# Mutating a nanobody against ribosomal protein eS24

This site asks a binder to cover hydrophobic side chains that lie among acids and lysines, while also satisfying the exposed backbone of a strand. The target is small ribosomal subunit protein eS24 from a DPANN group archaeon, possibly a single domain of it. All structures here are models, so every effect on binding is a prediction, not a measurement.

Target: MTKLDIEITKQEENKLFGRREISGEISHFGSPTPKRVDLREILAAKLNTDKSLVSIRTIHSTFGGKTKFVAMVYDSQEMLSKFEPKFVVKRHPAEVKTEVATEEVKAE

Starting nanobody: QVQLQESGGGLVQPGGSLRLSCAASGDLSNLENMGWYRQSPGKQRELVATILVKYPEIHVYSVKGRFTISRENAKNAWYLQMNSLKPEDTGVYYCHARFRYNRQSWGQGTQVTVSS

The two are predicted to dock like this:
């Protein structure tokens, strides 16, 4: 059992981009550093929002089983698609992997 | 449709303990996390603890140290053990489930009052 204690250290609303800009710290008590996909889901649960609206900008481990993060939480998919840099979006795993993509890799 | 029913709230003295229970019924497909929120008078509802379905060994807390969430896998039930209770823990405690696309279900709430 892994206990994660999450503290939001800074939260600013950016109405121009329709997002909340969030900094925080996770204490994971000797457990491995959370992966980006895990942190996205953890933050969605903490902030009570859809994980598709959460974009993790940075994850930075520090000593003592702590991880600092910066995330953007958008009001809508439209705003996220419009303002979130494409390279950041690509770092988040796609929710849809199809057998077609797998068969294309195998087809020779 | 998912229905959530809390039980276990009540009046307790400071330093005491309570265990809240949540029973869930209905279609729990696409469940992403389940847990507990609380609301004190004049404050916004806040997360207390949640368990992620995808990583059930990960228990997420918003307050340090005195509360423990658990899940009973076979019964669609989850629990909040609250120890060393303080007057500031007084409030309405809600069972909560979140599903894909941020669809949510809430219980009706159970009152917890910590008072001498």
């Amino acid at each position: 059992m892994t206990k994660l204690d999450i503290e939001i250290t800074k939260q600013e609303e950016n109405k121009l981009f329709g997002r909340r800009e969030i900094s925080g710290e996770i204490s994971h008590f000797g457990s491995p550093t959370p992966k980006r996909v895990d942190l996205r889901e953890i933050l969605a649960a903490k902030l009570n929002t859809d994980k598709s609206l959460v974009s993790i900008r940075t994850i930075h481990s520090t000593f003592g089983g702590k991880t600092k993060f910066v995330a953007m939480v958008y009001d809508s998919q439209e705003m996220l698609s419009k303002f979130e840099p494409k390279f950041v979006v690509k770092r988040h795993p796609a929710e849809v992997k199809t057998e077609v993509a797998t068969e294309e890799v195998k087809a020779e | 449709q998912v229905q959530l029913q809390e039980s276990g709230g009540g009046l307790v003295q400071p330093g005491g303990s309570l265990r809240l229970s949540c029973a869930a019924s209905g279609d729990l497909s696409n469940l992403e996390n389940m847990g507990w929120y609380r609301q004190s008078p004049g404050k916004q509802r806040e997360l207390v603890a949640t368990i992620l379905v995808k990583y059930p060994e990960i228990h997420v807390y918003s307050v340090k140290g005195r509360f423990t969430i658990s899940r009973e896998n076979a019964k669609n039930a989850w629990y909040l053990q609250m120890n060393s209770l303080k007057p500031e823990d007084t409030g309405v405690y809600y069972c909560h489930a979140r599903f894909r696309y941020n669809r949510q279900s809430w219980g009706q709430g159970t009152q917890v009052t910590v008072s001498s």

Numbering is sequential along each chain, with no antibody scheme applied. At the start, the binder's E57, H59 and Y61 pair with the target's backbone at T2 and L4. Other binder side chains cover the helical surface from D38 to K46, and CDR3 reaches the N48–D50 loop. Each design adds one mutation to the current lead, the best design so far.

## I58→L

This CDR2 mutation increases predicted affinity by a large margin. Isoleucine rests against the target's L4, while leucine reaches both L4 and T2. Moving the branch away from the backbone may let the same hydrophobic bulk fit the strand better. Elsewhere, the binder's L47 gains contact with the target's A45, and its K54 loses a salt bridge to E41. This design becomes the current lead.

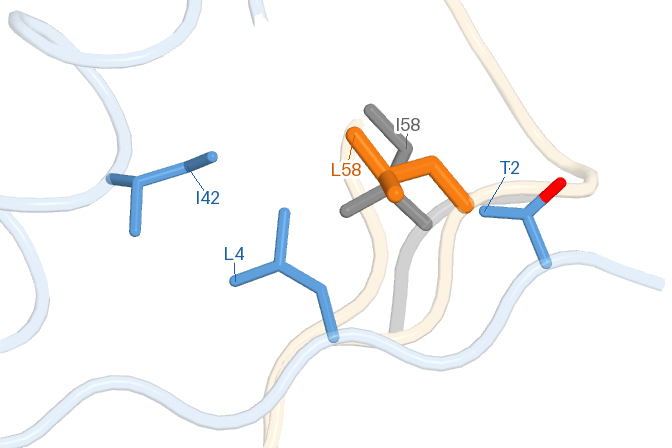
I58→L beside target T2, L4 and I42, with the old side chain gray, the new one orange and target residues blue. Here and below, any dashes link polar atoms that lie close in one sampled model; only those that persist from model to model count as bonds in the text.

## N33→Y

With tyrosine at this CDR1 position, predicted binding is reduced. Asparagine only grazes the target's E41, whereas the ring lies against A45. A small polar residue may suit this helix face better despite the added contact. N33 stays.

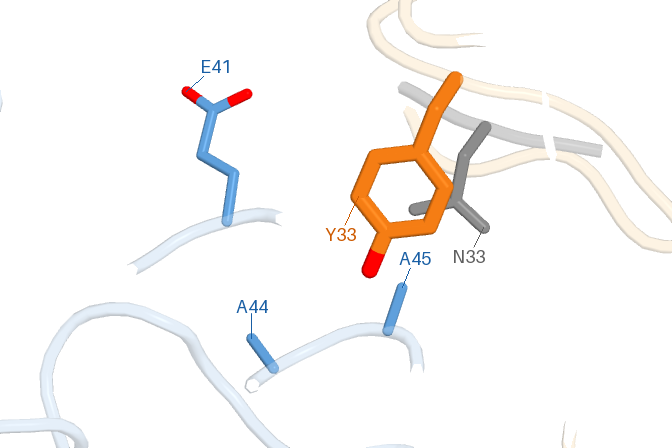
N33→Y with target E41, A44 and A45.

## R98→K

Lysine at this CDR3 position makes a much poorer predicted binder. Arginine hydrogen-bonds to the target's N48, while lysine bonds to the backbone of A44 and T49, and the binder's L47 loses A45. The charge is conserved, so arginine's reach and broad hydrogen-bonding group probably matter. R98 is retained.

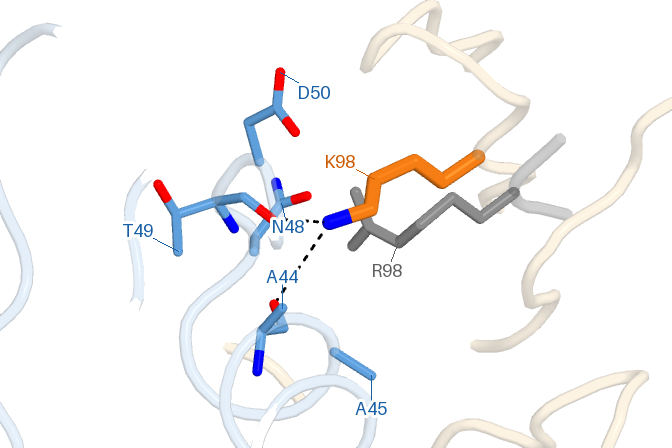
R98→K with target A44, A45 and N48–D50.

## N102→L

Predicted affinity decreases sharply with this CDR3 mutation. Both side chains touch the target's D50, so the contacts explain little. An amide is plausibly a better neighbor for that acid than a hydrocarbon, and the current lead keeps N102.

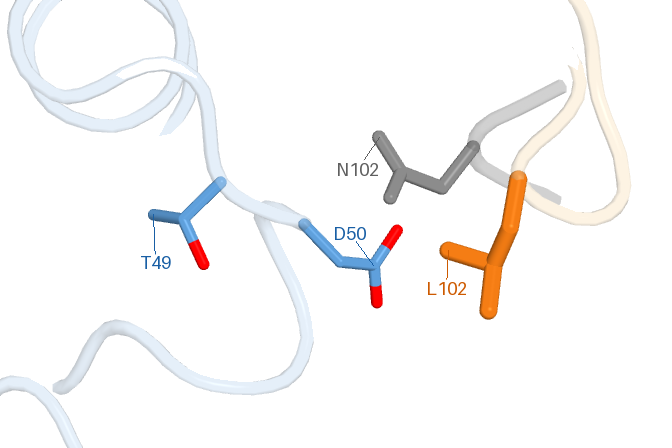
N102→L with target T49 and D50.

## E57→H

Histidine here in CDR2 is predicted to impair binding severely. The backbone hydrogen bond to the target's T2 survives. Farther away, the binder's R98 gains a bond to the A44 backbone and its L47 loses A45. The ring may subtly disturb how the binder sits, but the cause is unclear. The mutation is dropped.

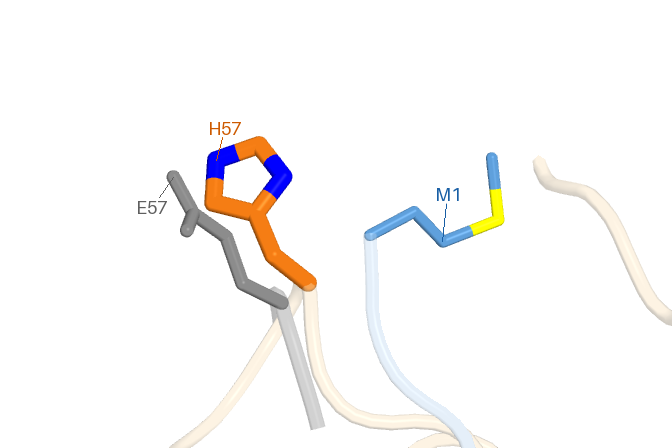
E57→H with target M1.

## E32→L

Predicted affinity is far lower after this CDR1 mutation. Glutamate forms a salt bridge with the target's K51, although it also lies near the like-charged E41. Leucine makes no lasting contact, and the binder's L52 loses its hold on E41. The salt bridge seems to outweigh the repulsion, and E32 stays.

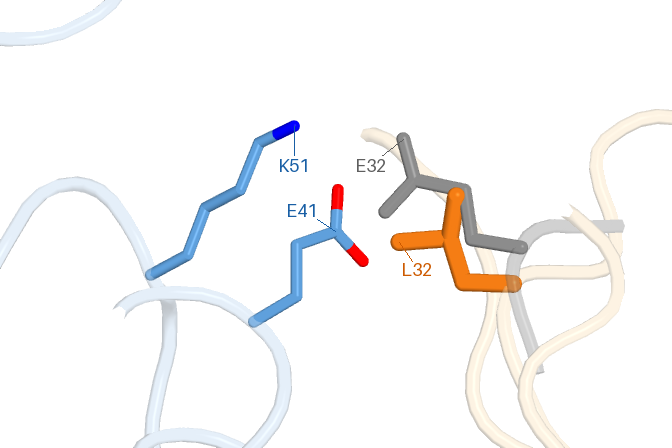
E32→L with target E41 and K51.

## L58→F

Enlarging this CDR2 residue greatly reduces predicted binding. Phenylalanine keeps the target's L4 but trades T2 for I42, and the binder shifts. The K54 salt bridge to the target's E41 returns, while the binder's Y37 and L47 both lose their contacts with A45. The ring probably cannot fit without displacing the rest of the interface, so leucine remains.

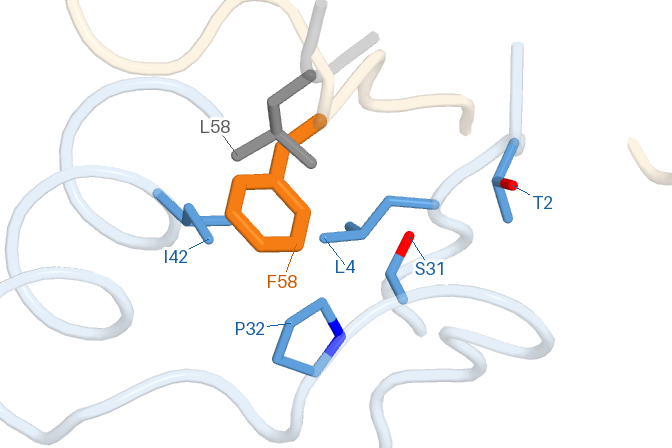
L58→F with target T2, L4, S31, P32 and I42.

## Y55→R

Arginine at this CDR2 position gives a better predicted binder. Like tyrosine, it lies against the target's D38, and it adds a salt bridge to that acid while approaching the positive K35. The charge pairing looks reasonable, although this comparison cannot separate gaining arginine from losing tyrosine. The design becomes the current lead, carrying L58 and R55.

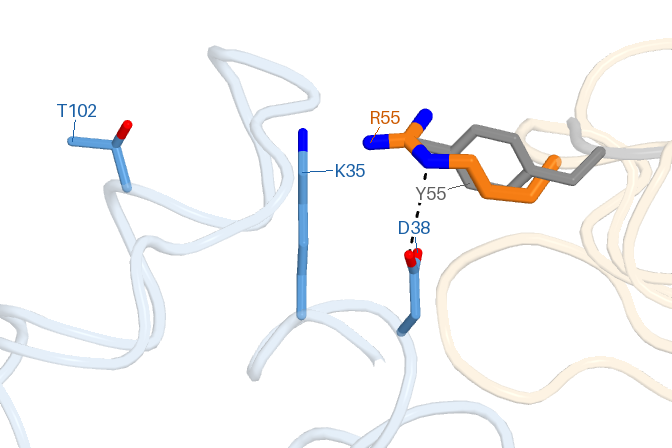
Y55→R with target K35, D38 and T102.

## E57→G

Predicted binding is essentially unchanged without this CDR2 side chain. Glycine keeps the backbone bond to the target's T2, though the binder's V60 loses L4. The acid appears dispensable, which suggests that the earlier penalty comes from histidine itself. With no gain, E57 stays.

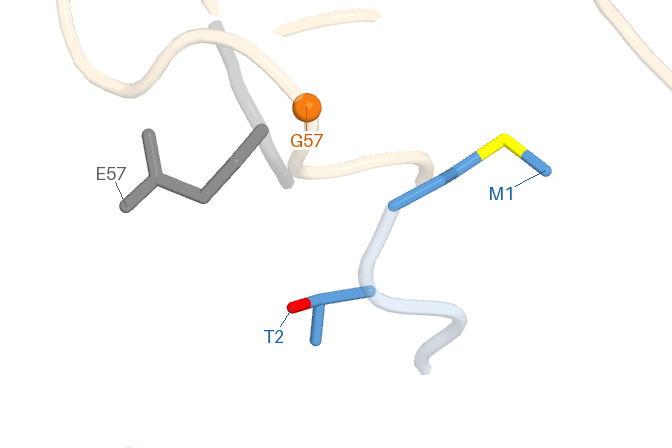
E57→G with target M1 and T2.

## R55→P

Proline leaves predicted affinity about where it was. It gives up both the salt bridge to the target's D38 and the unfavorable approach to K35. The binder's E57 picks up the target's M1, while V60 loses L4. The salt bridge thus seems to bring little net benefit, though R55 is kept.

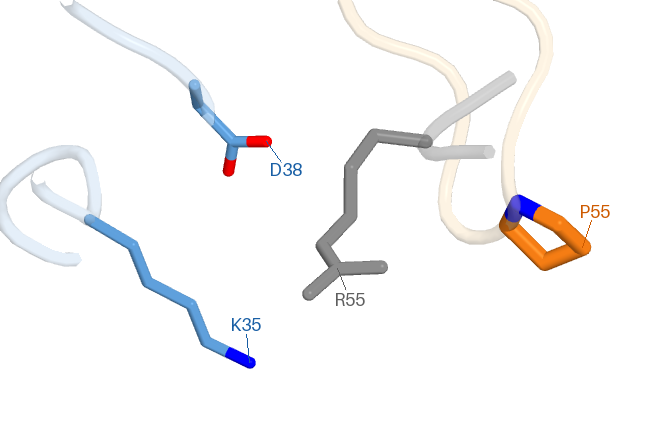
R55→P with target K35 and D38.

## Y101→N

This CDR3 mutation makes no appreciable difference to predicted binding. Tyrosine leans on the target's K97 and A101, near the end of the chain, whereas asparagine finds no stable partner. Those ring contacts apparently contribute little. The current lead is unchanged.

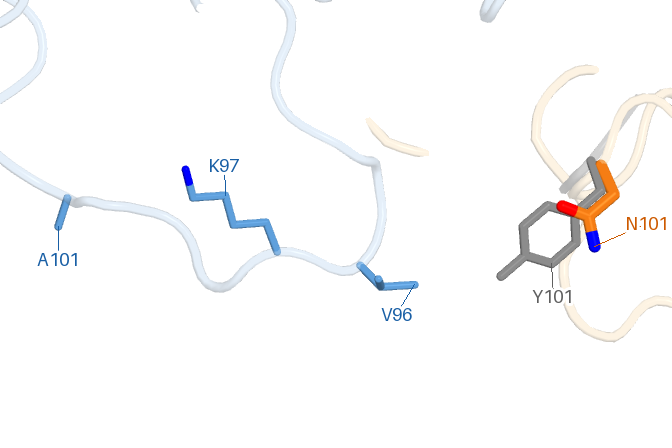
Binder Y101→N with target V96, K97 and A101.

## R55→L

With leucine here, predicted affinity holds level. It touches the target's D38 without a salt bridge, and the binder's V60 again loses L4. Since arginine, proline and leucine perform alike, the earlier gain may owe more to removing tyrosine than to adding charge. R55 stays.

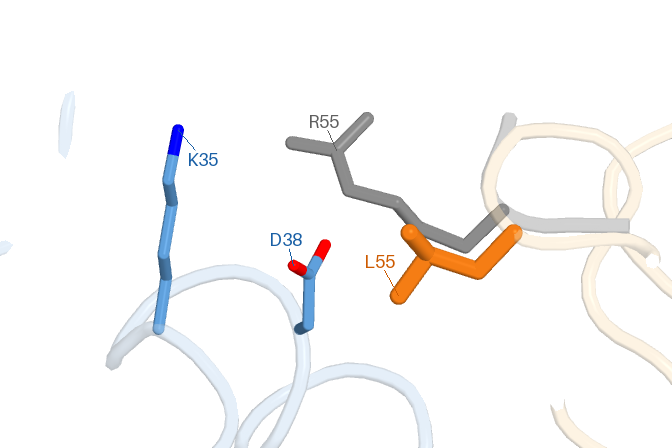
R55→L with target K35 and D38.

## K54→H

Predicted binding is effectively the same after this CDR2 mutation. In the current lead, lysine has no persistent contact with the target, and histidine makes none either. That probably explains the tolerance, and K54 remains.

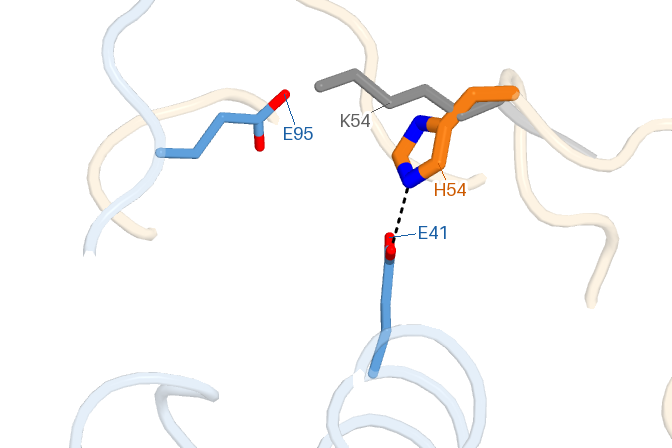
K54→H with target E41 and E95.

## Y101→A

Alanine at this CDR3 position gives a comparable predicted binder. Contact with the target's K97 and A101 gives way to a faint touch on D50, and the binder's Q104 gains a hydrogen bond to N48. The ring again looks optional, but the mutation is not carried forward.

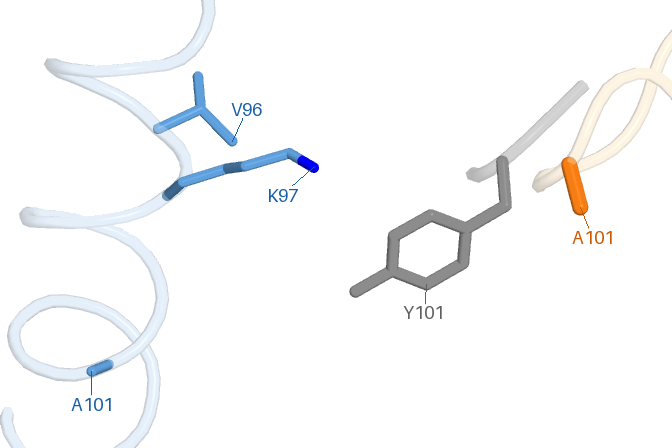
Binder Y101→A with target V96, K97 and A101.

## E32→D

Shortening this CDR1 acid has no clear effect on predicted affinity. Aspartate keeps the salt bridge to the target's K51 and stays near E41, though no longer near E95. Set beside the leucine result, this suggests that charge matters more than length. E32 is retained.

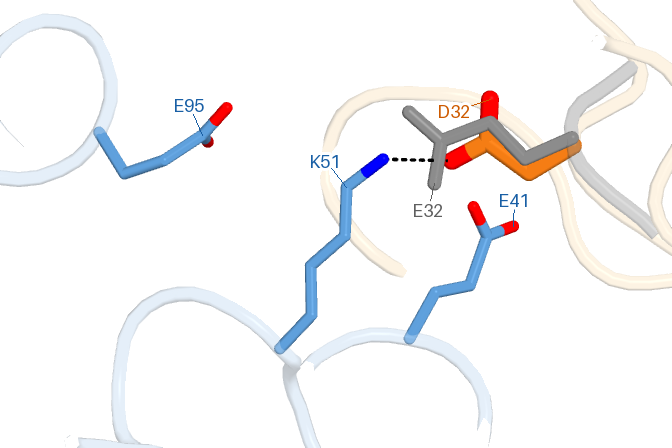
E32→D with target E41, K51 and E95.

## Y101→R

Predicted affinity is about the same with arginine here in CDR3. It loses the target's K97 and A101 and forms no steady contact of its own, while the binder's Q104 again bonds to N48. The position seems largely indifferent to size and charge, and Y101 stays.

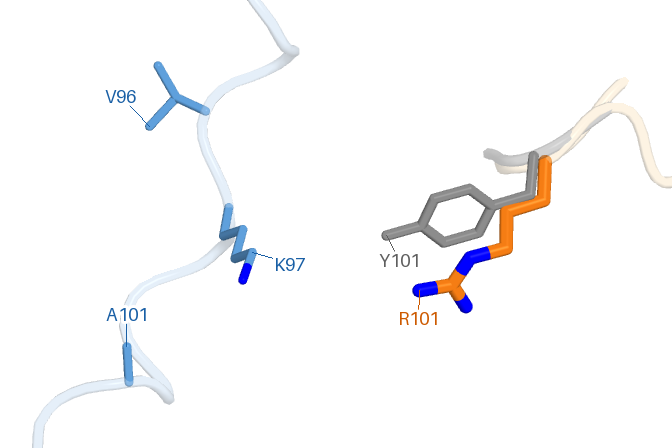
Binder Y101→R with target V96, K97 and A101.

## The resulting nanobody

The best design combines I58→L and Y55→R. Its predicted affinity is far higher than that of the starting nanobody, and its interface is modeled with confidence.

Final nanobody: QVQLQESGGGLVQPGGSLRLSCAASGDLSNLENMGWYRQSPGKQRELVATILVKRPELHVYSVKGRFTISRENAKNAWYLQMNSLKPEDTGVYYCHARFRYNRQSWGQGTQVTVSS

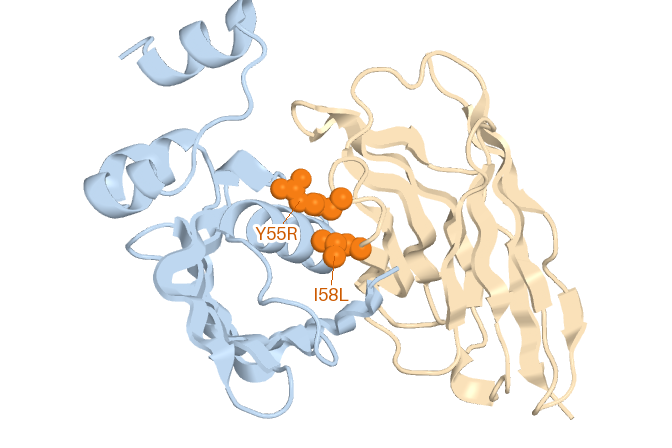
The final complex, with the target pale blue, the binder pale orange and the side chains that differ from the start as orange spheres.

## What this target wants

The predictions favor a binder that pairs with the target's first strand through the backbone of residues 57, 59 and 61, with leucine at 58 against the target's T2 and L4. Shape matters there, since both isoleucine and phenylalanine give much lower predicted affinity. The binder's Y37, L47, L52 and V60 also cover the neighboring helical surface, but their importance is untested.

Around this core, the predictions favor specific polar residues on the binder: an acid at 32 for the target's K51, arginine at 98 for N48, and asparagine at 33 and 102 beside E41 and D50. Binder positions 54 and 101 tolerate the changes tried, and 55 accepts arginine, leucine or proline.

The modeled results argue against leucine at 32 or 102, lysine at 98, histidine at 57, phenylalanine at 58, and tyrosine at 33 or 55.